# Side-chain chemistry at an antibody interface with a Haladaptatus protein

A surface that mixes aliphatic side chains with amides and carboxylates poses two chemical problems at once. A binder must cover the nonpolar groups closely, yet also compensate the polar groups for the water it displaces. Such a site, largely helical, was presented by a halobacterial output domain-containing protein from Haladaptatus, whose sequence here may represent a single domain.

Target sequence: MTSGDQFEPSTKTVNSLAIVEAVANREGVPALQLQPPLYEAVDPDALDTLLTTERSVSQSPITIQFEYAGYRIIVDSDDEFRIE

The binder was an antibody Fv, numbered sequentially along its heavy and light chains.

Starting sequences: VH: EVQLLESGPGLVKPSQTLSLTCTVSGGSVSNSYYLWSWIRQHPGKGLEWIGYIYSDGRTEYNPSLKSRVAMSVDTSKNQFSLTLSSVTAADTAVYYCARFHHIKQYFDIWGQGTLVTVSS VL: DIQMTQSPSSLSASVGDRVTIACRASQSIGSNLNWYQQKPGKAPKLLIYAASKLHSGVPSRFSGSGSGTDFTLTISSVRPEDFATYFCQQSYSASWTFGQGTKVDIK

Modelled complex:
Amino acid sequence: MTSGDQFEPSTKTVNSLAIVEAVANREGVPALQLQPPLYEAVDPDALDTLLTTERSVSQSPITIQFEYAGYRIIVDSDDEFRIE
Amino acid sequence: EVQLLESGPGLVKPSQTLSLTCTVSGGSVSNSYYLWSWIRQHPGKGLEWIGYIYSDGRTEYNPSLKSRVAMSVDTSKNQFSLTLSSVTAADTAVYYCARFHHIKQYFDIWGQGTLVTVSS
Amino acid sequence: DIQMTQSPSSLSASVGDRVTIACRASQSIGSNLNWYQQKPGKAPKLLIYAASKLHSGVPSRFSGSGSGTDFTLTISSVRPEDFATYFCQQSYSASWTFGQGTKVDIK
């Protein structure tokens, strides 16, 4: 039994919450202590709406990039994001 | 539509434990976008944040109350609860439960509030 | 804790007046400032978040401005239903703290 079978890597929904939590983990702080907050970089509602639409339709890749808390966030339409 | 409703005794004797429950309807306490909070308002005064709880049971409390406060969540009943131990007259207040948006960092839905009086 | 100080503590206004309420933070909080309205016997309602963003369903006569330490809530033309107490709240750092409130009464 591999970890993938028993503990499937979470198919985490790519959304504003997942991005904030990932950046907070990199910073080693609780998400609510992370500065600046996400809404200073992007509109979280608009981001979540766009990402939900992309996941639902499974269309051609669209890449979203923005700066947040000193990181470059790269969100692909294939339901993944990277922190650089 | 999400609604929150406080329940519990309205009168508590000094040195006893105040115990309140918030019932969530029209939504789920397990929604990870939200934290579940208690806030109180002393008579004729401002608002004081007591703490919040995640659906997985993690908590953060106001440091001024931390030694006397405990919160819990019961996902099967869609409820979260507050206890405040060793109460005095200074704990007399209207107690609100409220939903806190994790990303936008605001309290967007509040219960109607319940007055708790600490008196002998 | 970050202290939030509102001014004035109360004011009187007539229907149609422009009302401004100030809130000052004891340290810079960026734009992490919310405004709530509370009517007697009722729970607070969210009006403004992130200093200037209108919450869903809030009338456009409400607006917020400011950043850093100094913030303002404005009601461009007061209506009868706007006579209430208004609270600011910092959302920068737990423990979340509120201003003392500003009561807006009918003149």
């Amino acid at each position: 039994m591999t970890s993938g079978d028993q503990f499937e890597p979470s198919t985490k929904t790519v959304n504003s919450l997942a991005i904030v939590e990932a950046v907070a983990n990199r910073e080693g702080v609780p998400a609510l202590q992370l500065q600046p907050p996400l809404y200073e970089a992007v509109d979280p509602d608009a981001l979540d709406t766009l990402l939900t639409t992309e996941r639902s339709v499974s269309q051609s890749p669209i890449t979203i990039q923005f700066e947040y808390a000193g990181y470059r966030i790269i969100v692909d339409s294939d339901d993944e994001f990277r922190i650089e | 539509e999400v609604q929150l409703l406080e329940s519990g005794p309205g009168l508590v004797k000094p040195s006893q434990t105040l115990s309140l429950t918030c019932t969530v309807s029209g939504g789920s306490v397990s929604n990870s976008y939200y934290l579940w909070s208690w806030i109180r308002q002393h008579p004729g005064k401002g608002l004081e944040w007591i703490g919040y709880i995640y659906s997985d049971g993690r908590t953060e409390y106001n440091p001024s109350l931390k030694s006397r406060v405990a919160m819990s969540v019961d996902t099967s009943k869609n409820q979260f609860s507050l206890t405040l131990s060793s109460v005095t007259a200074a704990d007399t207040a209207v107690y609100y439960c409220a939903r806190f948006h994790h990303i936008k960092q605001y309290f967007d839905i509040w219960g109607q509030g319940t007055l708790v009086t600490v008196s002998s | 804790d970050i202290q939030m100080t509102q001014s004035p503590s109360s004011l009187s206004a007539s229907v149609g007046d422009r009302v401004t309420i100030a809130c000052r933070a004891s340290q810079s909080i960026g734009s992490n400032l919310n405004w709530y309205q509370q009517k007697p016997g009722k729970a607070p309602k969210l009006l403004i978040y992130a200093a200037s963003k209108l919450h869903s369903g809030v009338p456009s006569r409400f607006s917020g401005s400011g950043s850093g330490t100094d913030f303002t809530l404005t009601i461009s033309s007061v209506r009868p239903e706007d006579f209430a107490t208004y609270f600011c709240q910092q959302s920068y750092s737990a423990s979340w703290t509120f201003g003392q409130g500003t009561k807006v009464d009918i003149k």

All structures and effects on binding came from computation, and none was measured by experiment. Each mutant was compared with its parent, the best design up to that point.

## CDR-H3 and CDR-L3

The first mutant changed F to G at heavy position 100, in CDR-H3, and predicted engagement of the target fell relative to the parent. The phenyl ring had rested against target L32, whereas glycine made no steady contact. Heavy H102 gained a contact with target A31, but this apparently did not make up for the lost nonpolar surface or the added backbone flexibility. The parent was kept.

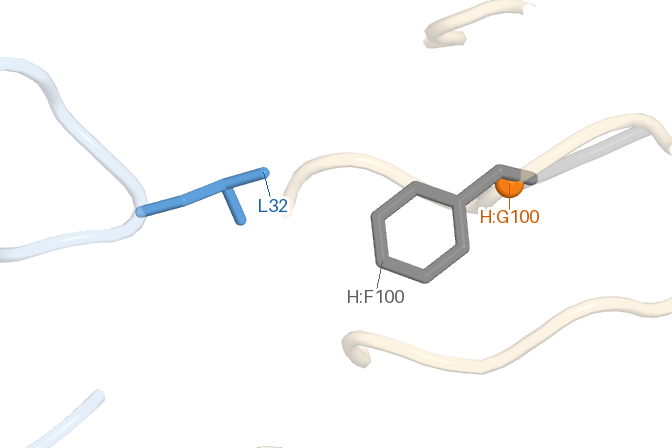
F to G at heavy position 100 beside target L32, with the old side chain in gray, the new in orange and target residues in blue. Throughout, dashed lines are the polar contacts of just the one model drawn; only those that persist from model to model count as bonds in the text.

Owing to a change of S to T at light position 91, in CDR-L3, the modelled complex strengthened. Both residues only grazed target Y39, so direct contact did not explain the gain. Elsewhere, heavy Q105 came to lie against target Y39, while heavy F100 left target L32 and light Y92 lost its backbone hydrogen bond to target Q35. The β-branched threonine may have shifted how the neighbouring loops sat together. This mutant became the parent.

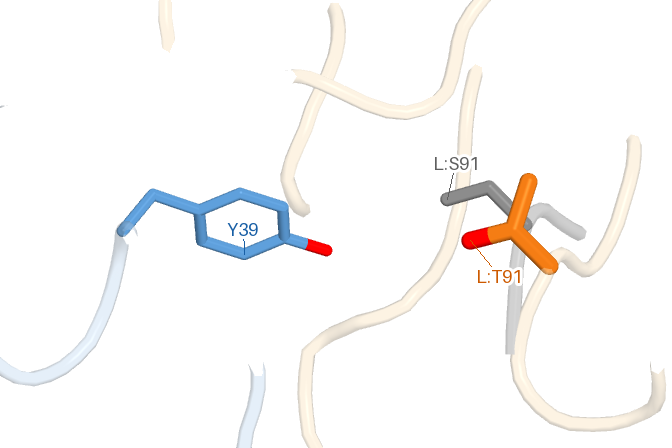
S to T at light position 91, shown with target Y39.

Following K to V at heavy position 104, predicted affinity decreased. This CDR-H3 lysine had lain along target D45 and formed a salt bridge with it, while valine touched target P44 instead. A small nonpolar contact was evidently a poor exchange for a charge pair, and the lysine was retained.

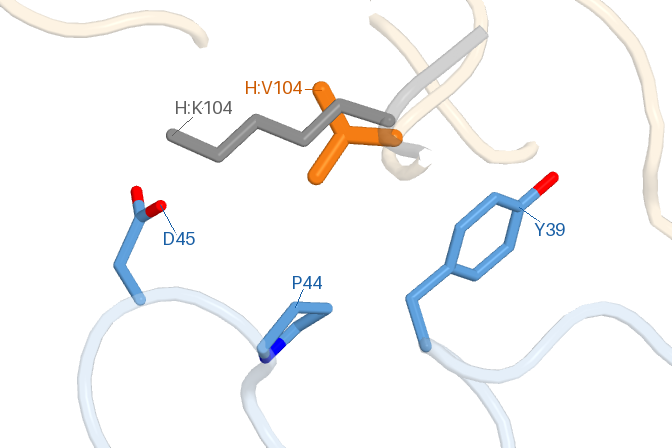
K to V at heavy position 104, shown with target Y39, P44 and D45.

## CDR-H1 and the edges of the site

With Y to A at heavy position 33 and L to T at heavy position 35, both in CDR-H1, the modelled complex seemed more loosely bound. The tyrosine had covered target N15 and L17 and hydrogen-bonded to target S16 and D48, whereas alanine scarcely reached L17. Threonine preserved the leucine's contact with target L32, although it brought a hydroxyl near a nonpolar group. The visible loss lay at heavy position 33, but the two effects could not be separated, and neither mutation was kept.

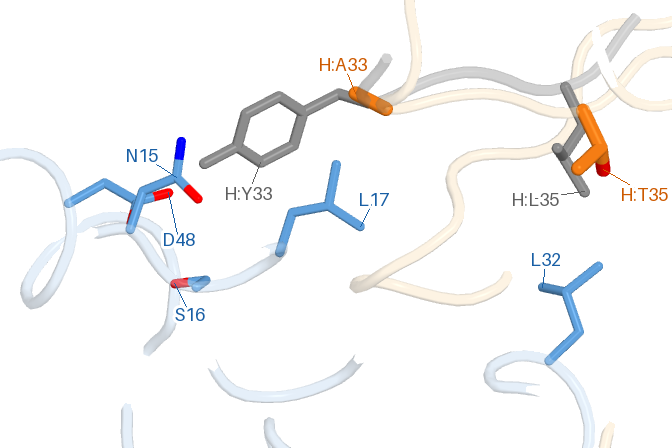
Y to A at heavy position 33 and L to T at heavy position 35, shown with target N15, S16, L17, L32 and D48.

The mutant combining Y to H at heavy position 54, S to G at light position 31 and Y to H at light position 92 lost predicted strength against the parent. Heavy position 54, in CDR-H2, gave up a marginal contact with target L32, and light position 31, in CDR-L1, gave up equally faint ones with target Y39 and E40. Light H92 still lay against target Q35, though with a smaller ring. Small losses may have accumulated, but the contacts identified no single cause. The parent stood.

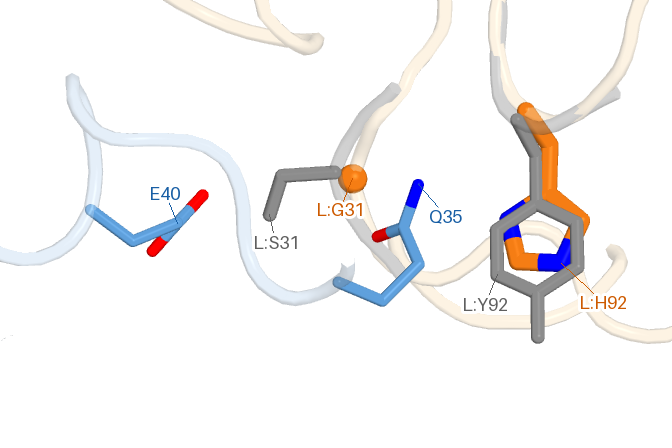
Y to H at light position 92 and S to G at light position 31, shown with target Q35 and E40.

For L to V at heavy position 35, made alone, predicted engagement was comparable to the parent's. Valine still reached target L32, suggesting that a shorter aliphatic side chain sufficed. The heavy F100 contact with target L32 and the light Y92 backbone bond to target Q35 both returned without a clear benefit, and the parent was unchanged.

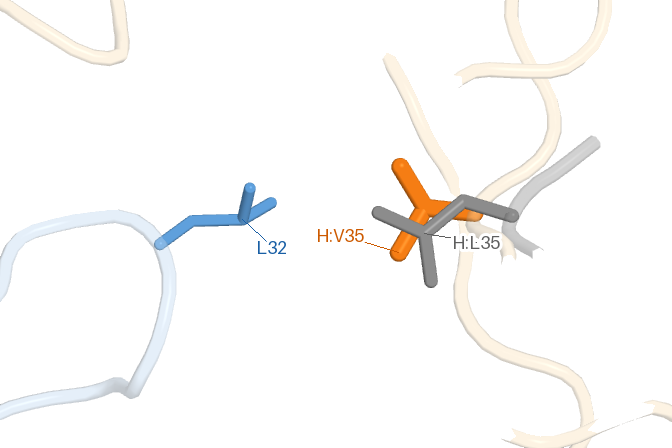
L to V at heavy position 35, shown with target L32.

## The CDR-H3 tip and CDR-L1

Owing to the paired mutations H to I at heavy position 102 and I to V at heavy position 103, the computed complex grew stronger. The histidine had contacted target L32, whereas the new isoleucine settled against target L17. Valine kept its predecessor's contacts with target S16, L17, V20 and P44 and added L38, and heavy F100 returned to target L32. Replacing a polar ring with an aliphatic group while trimming its neighbour plausibly improved the fit to this hydrophobic patch. The credit belonged to the pair, and both mutations were carried forward.

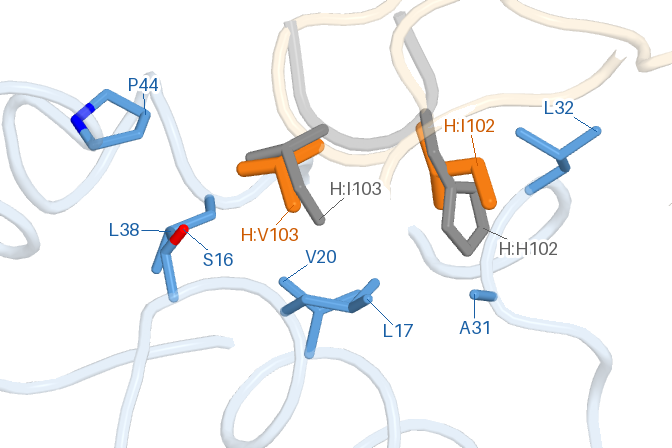
H to I at heavy position 102 and I to V at heavy position 103, shown with target S16, L17, V20, A31, L32, L38 and P44.

Following L to V at heavy position 35, Y to N at heavy position 106 and N to Q at light position 32, predicted affinity increased. Heavy V35 stayed on target L32, and heavy position 106, in CDR-H3, made no steady contact in either form. In CDR-L1, the longer amide of light Q32 kept a hydrogen bond to target Q35 and traded one with Y39 for contact with P37. Light S31 gained a hydrogen bond to target E40, light Y92 recovered its backbone bond to target Q35, and light A94 moved from target L32 to Q33.

Because the valine had been neutral in an earlier parent, the glutamine was an attractive explanation, though an indirect effect of heavy N106 remained possible. All three mutations entered the new parent.

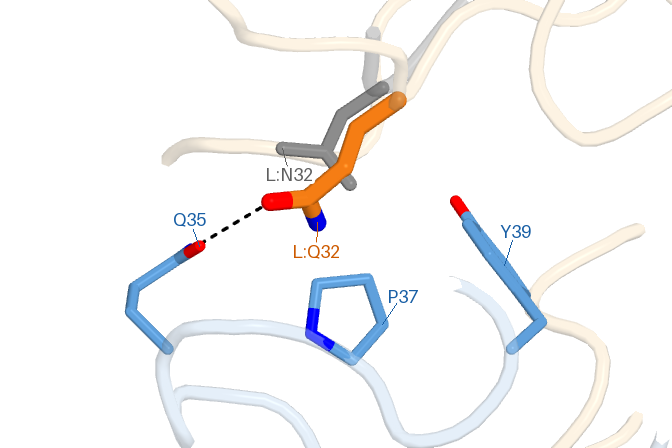
N to Q at light position 32, shown with target Q35, P37 and Y39.

With Y to F at heavy position 33, Q to F at light position 32 and Y to R at light framework position 49, the predicted complex appeared looser. Heavy F33 lay against target N15 and L17 but, lacking a hydroxyl, lost the tyrosine's hydrogen bonds to N15 and D48. Light F32 spread over target Q35, P36 and P37 at the cost of its bond to Q35. Light position 49 merely exchanged a glancing contact with target D45 for one with Y39.

Although light Y92 gained a bond to target Q35, light S31 lost its bond to target E40, and heavy K104 and Q105 packed less well against target D45 and Y39. Ring contacts may have failed to replace polar ones, but no mutation was isolated. The parent was retained.

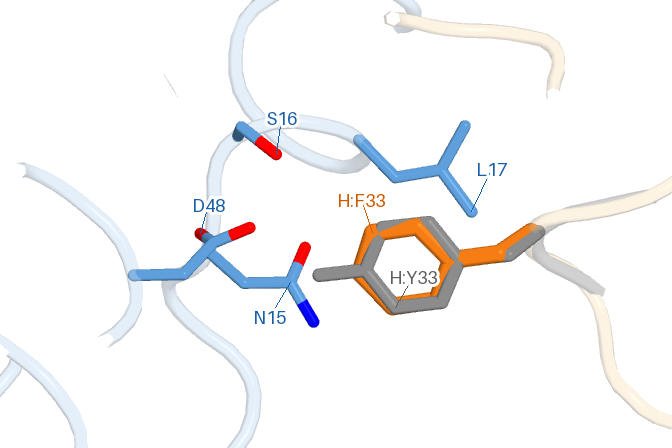
Y to F at heavy position 33, shown with target N15, S16, L17 and D48.

## The rim around target L17

The mutant carrying S to K at heavy position 32, Y to S at heavy position 33 and I to V at light position 29 kept about the predicted strength of the parent. Heavy position 32, in CDR-H1, only brushed target L17 in either form, and light position 29, in CDR-L1, made no steady contact. Heavy S33 lost the tyrosine's hydrogen bonds and most of its contact with target L17, while heavy V103 left target L38 and light A94 left target Q33. The contacts did not explain why these losses cost so little, but the result cautioned against treating the tyrosine as indispensable. The parent remained in place.

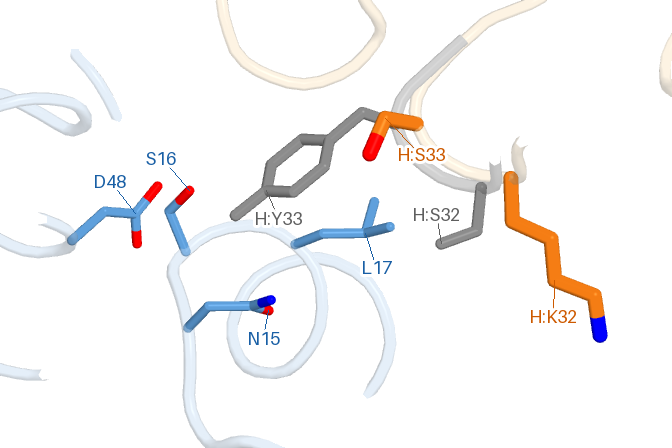
Y to S at heavy position 33 and S to K at heavy position 32, shown with target N15, S16, L17 and D48.

After S to R at heavy position 32, V to T at heavy position 35 and E to N at heavy position 60, predicted engagement was similar to the parent's. Arginine reached target E21 to form a salt bridge, threonine stayed against target L32, and heavy position 60, in CDR-H2, lost a faint contact with target Q33. A charge pair at the rim may barely repay the cost of shedding water, or the other mutations may have offset it. None was adopted.

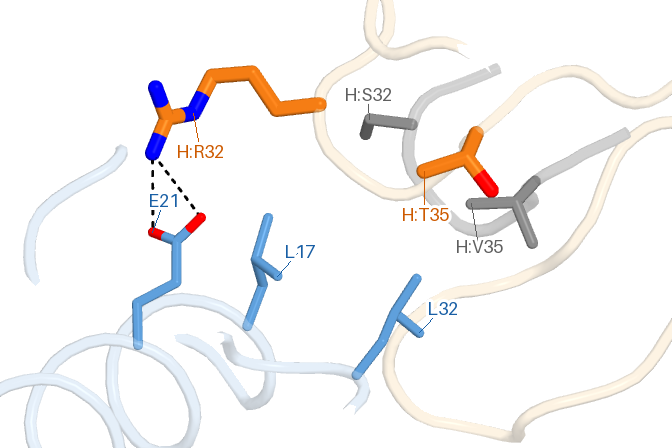
S to R at heavy position 32 and V to T at heavy position 35, shown with target L17, E21 and L32.

On changing S to A at heavy position 32 and Y to Q at light position 49, the modelled complex held about as well as before. Alanine, like serine, only skimmed target L17, and glutamine grazed target Y39 where tyrosine had grazed D45. The light S31 bond to target E40 and the light A94 contact with target Q33 disappeared at no clear cost, suggesting that both were secondary. The parent was kept.

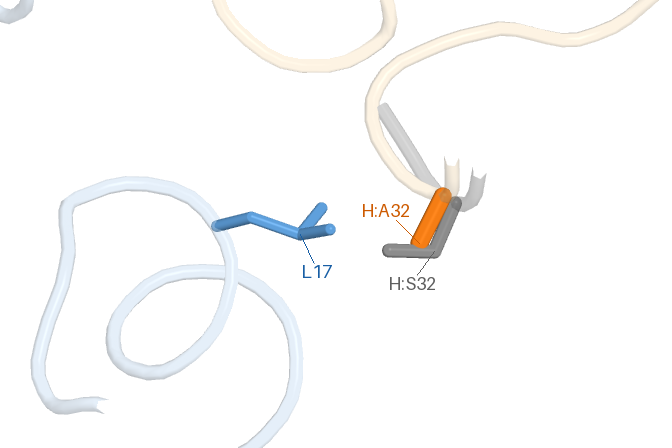
S to A at heavy position 32, shown with target L17.

## CDR-H2 and CDR-H3

Following Y to S at heavy position 54 and V to A at heavy position 103, predicted affinity decreased sharply. The tyrosine had made only slight contact with target L32, and serine made no steady contact. Valine had nestled among target S16, L17, V20, L38 and P44, of which alanine retained only P44, now also touched by heavy K104. An underfilled hydrophobic pocket was the likeliest cause, although heavy position 54 may have contributed. Both mutations were discarded.

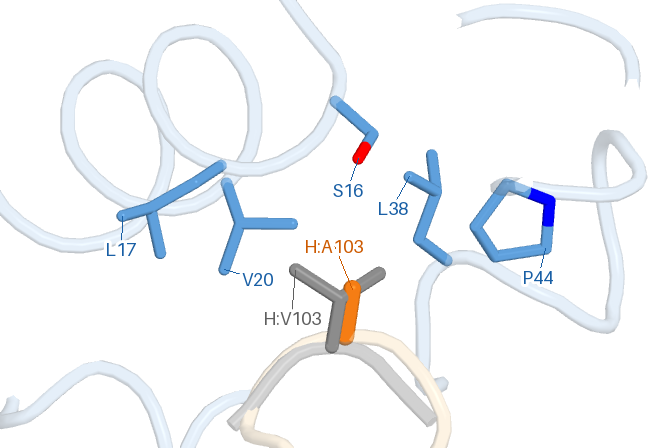
V to A at heavy position 103, shown with target S16, L17, V20, L38 and P44.

With Y to F at heavy position 52 and I to V at heavy position 102, the modelled complex seemed about as tightly bound. The CDR-H2 ring stayed on target L32 without its hydroxyl, and valine bridged target L17 and L32 as isoleucine did in this parent. Light A94 again left target Q33. Nonpolar character appeared to matter more than exact size at the two mutated positions, and the parent was not replaced.

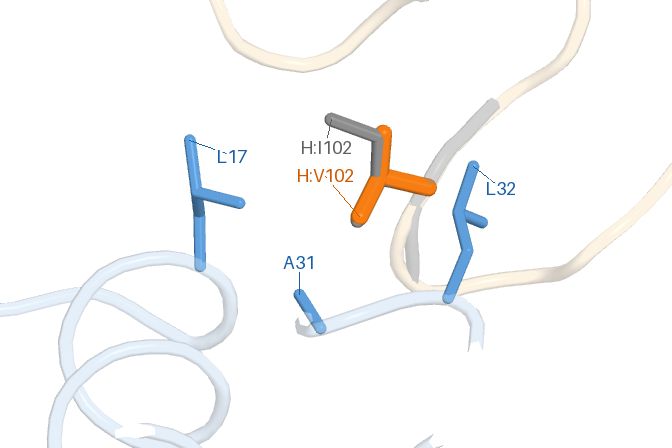
I to V at heavy position 102, shown with target L17, A31 and L32.

The mutant with Y to A at heavy position 54, V to G at heavy position 103 and Y to E at light position 92 lost a great deal of predicted strength against the parent. It could not be placed reliably on the target, so its contacts were unknown. Glycine removed the side chain that had filled the pocket, and glutamate replaced the ring against target Q35 with a negative charge facing an acidic protein. The result agreed with a central role for heavy V103 without isolating it, and the parent was retained.

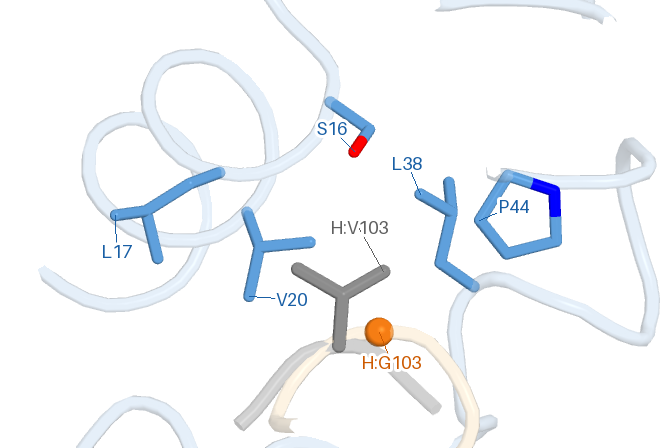
V to G at heavy position 103, shown with target S16, L17, V20, L38 and P44.

## The interface as a whole

The best design carried V35, I102, V103 and N106 in the heavy chain and Q32 and T91 in the light chain. Its interface was modelled with confidence, and it was predicted to bind far better than the starting antibody.

Final sequences: VH: EVQLLESGPGLVKPSQTLSLTCTVSGGSVSNSYYVWSWIRQHPGKGLEWIGYIYSDGRTEYNPSLKSRVAMSVDTSKNQFSLTLSSVTAADTAVYYCARFHIVKQNFDIWGQGTLVTVSS VL: DIQMTQSPSSLSASVGDRVTIACRASQSIGSQLNWYQQKPGKAPKLLIYAASKLHSGVPSRFSGSGSGTDFTLTISSVRPEDFATYFCQQTYSASWTFGQGTKVDIK

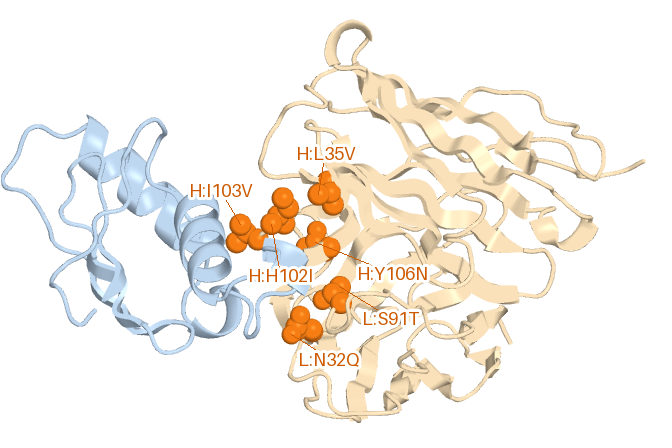
The final complex, with the target in pale blue, the binder in pale orange and side chains that differ from the start as orange spheres.

The predictions favored a hydrophobic centre built on CDR-H3: valine at heavy position 103 among target L17, V20, L38 and P44, and isoleucine or valine at heavy position 102 between target L17 and L32. Target L32 was further covered by heavy F100, an aromatic ring at heavy position 52, a compact side chain at heavy position 35, and light W96.

Around this centre, they favored a lysine at heavy position 104 to pair with target D45, and threonine over serine at light position 91. The favored design also placed light Q32 and Y92 against target Q35, and heavy Y33 against target N15 and D48, although the need for heavy Y33 was uncertain. Heavy position 32 accepted varied side chains.

The predictions argued most directly against removing the heavy F100 side chain or the heavy K104 charge. The largest losses accompanied alanine or glycine at heavy position 103, always together with loss of heavy Y54, so both residues were best preserved. More tentatively, they disfavored exchanging the hydrogen-bonding groups at the rim for purely nonpolar rings.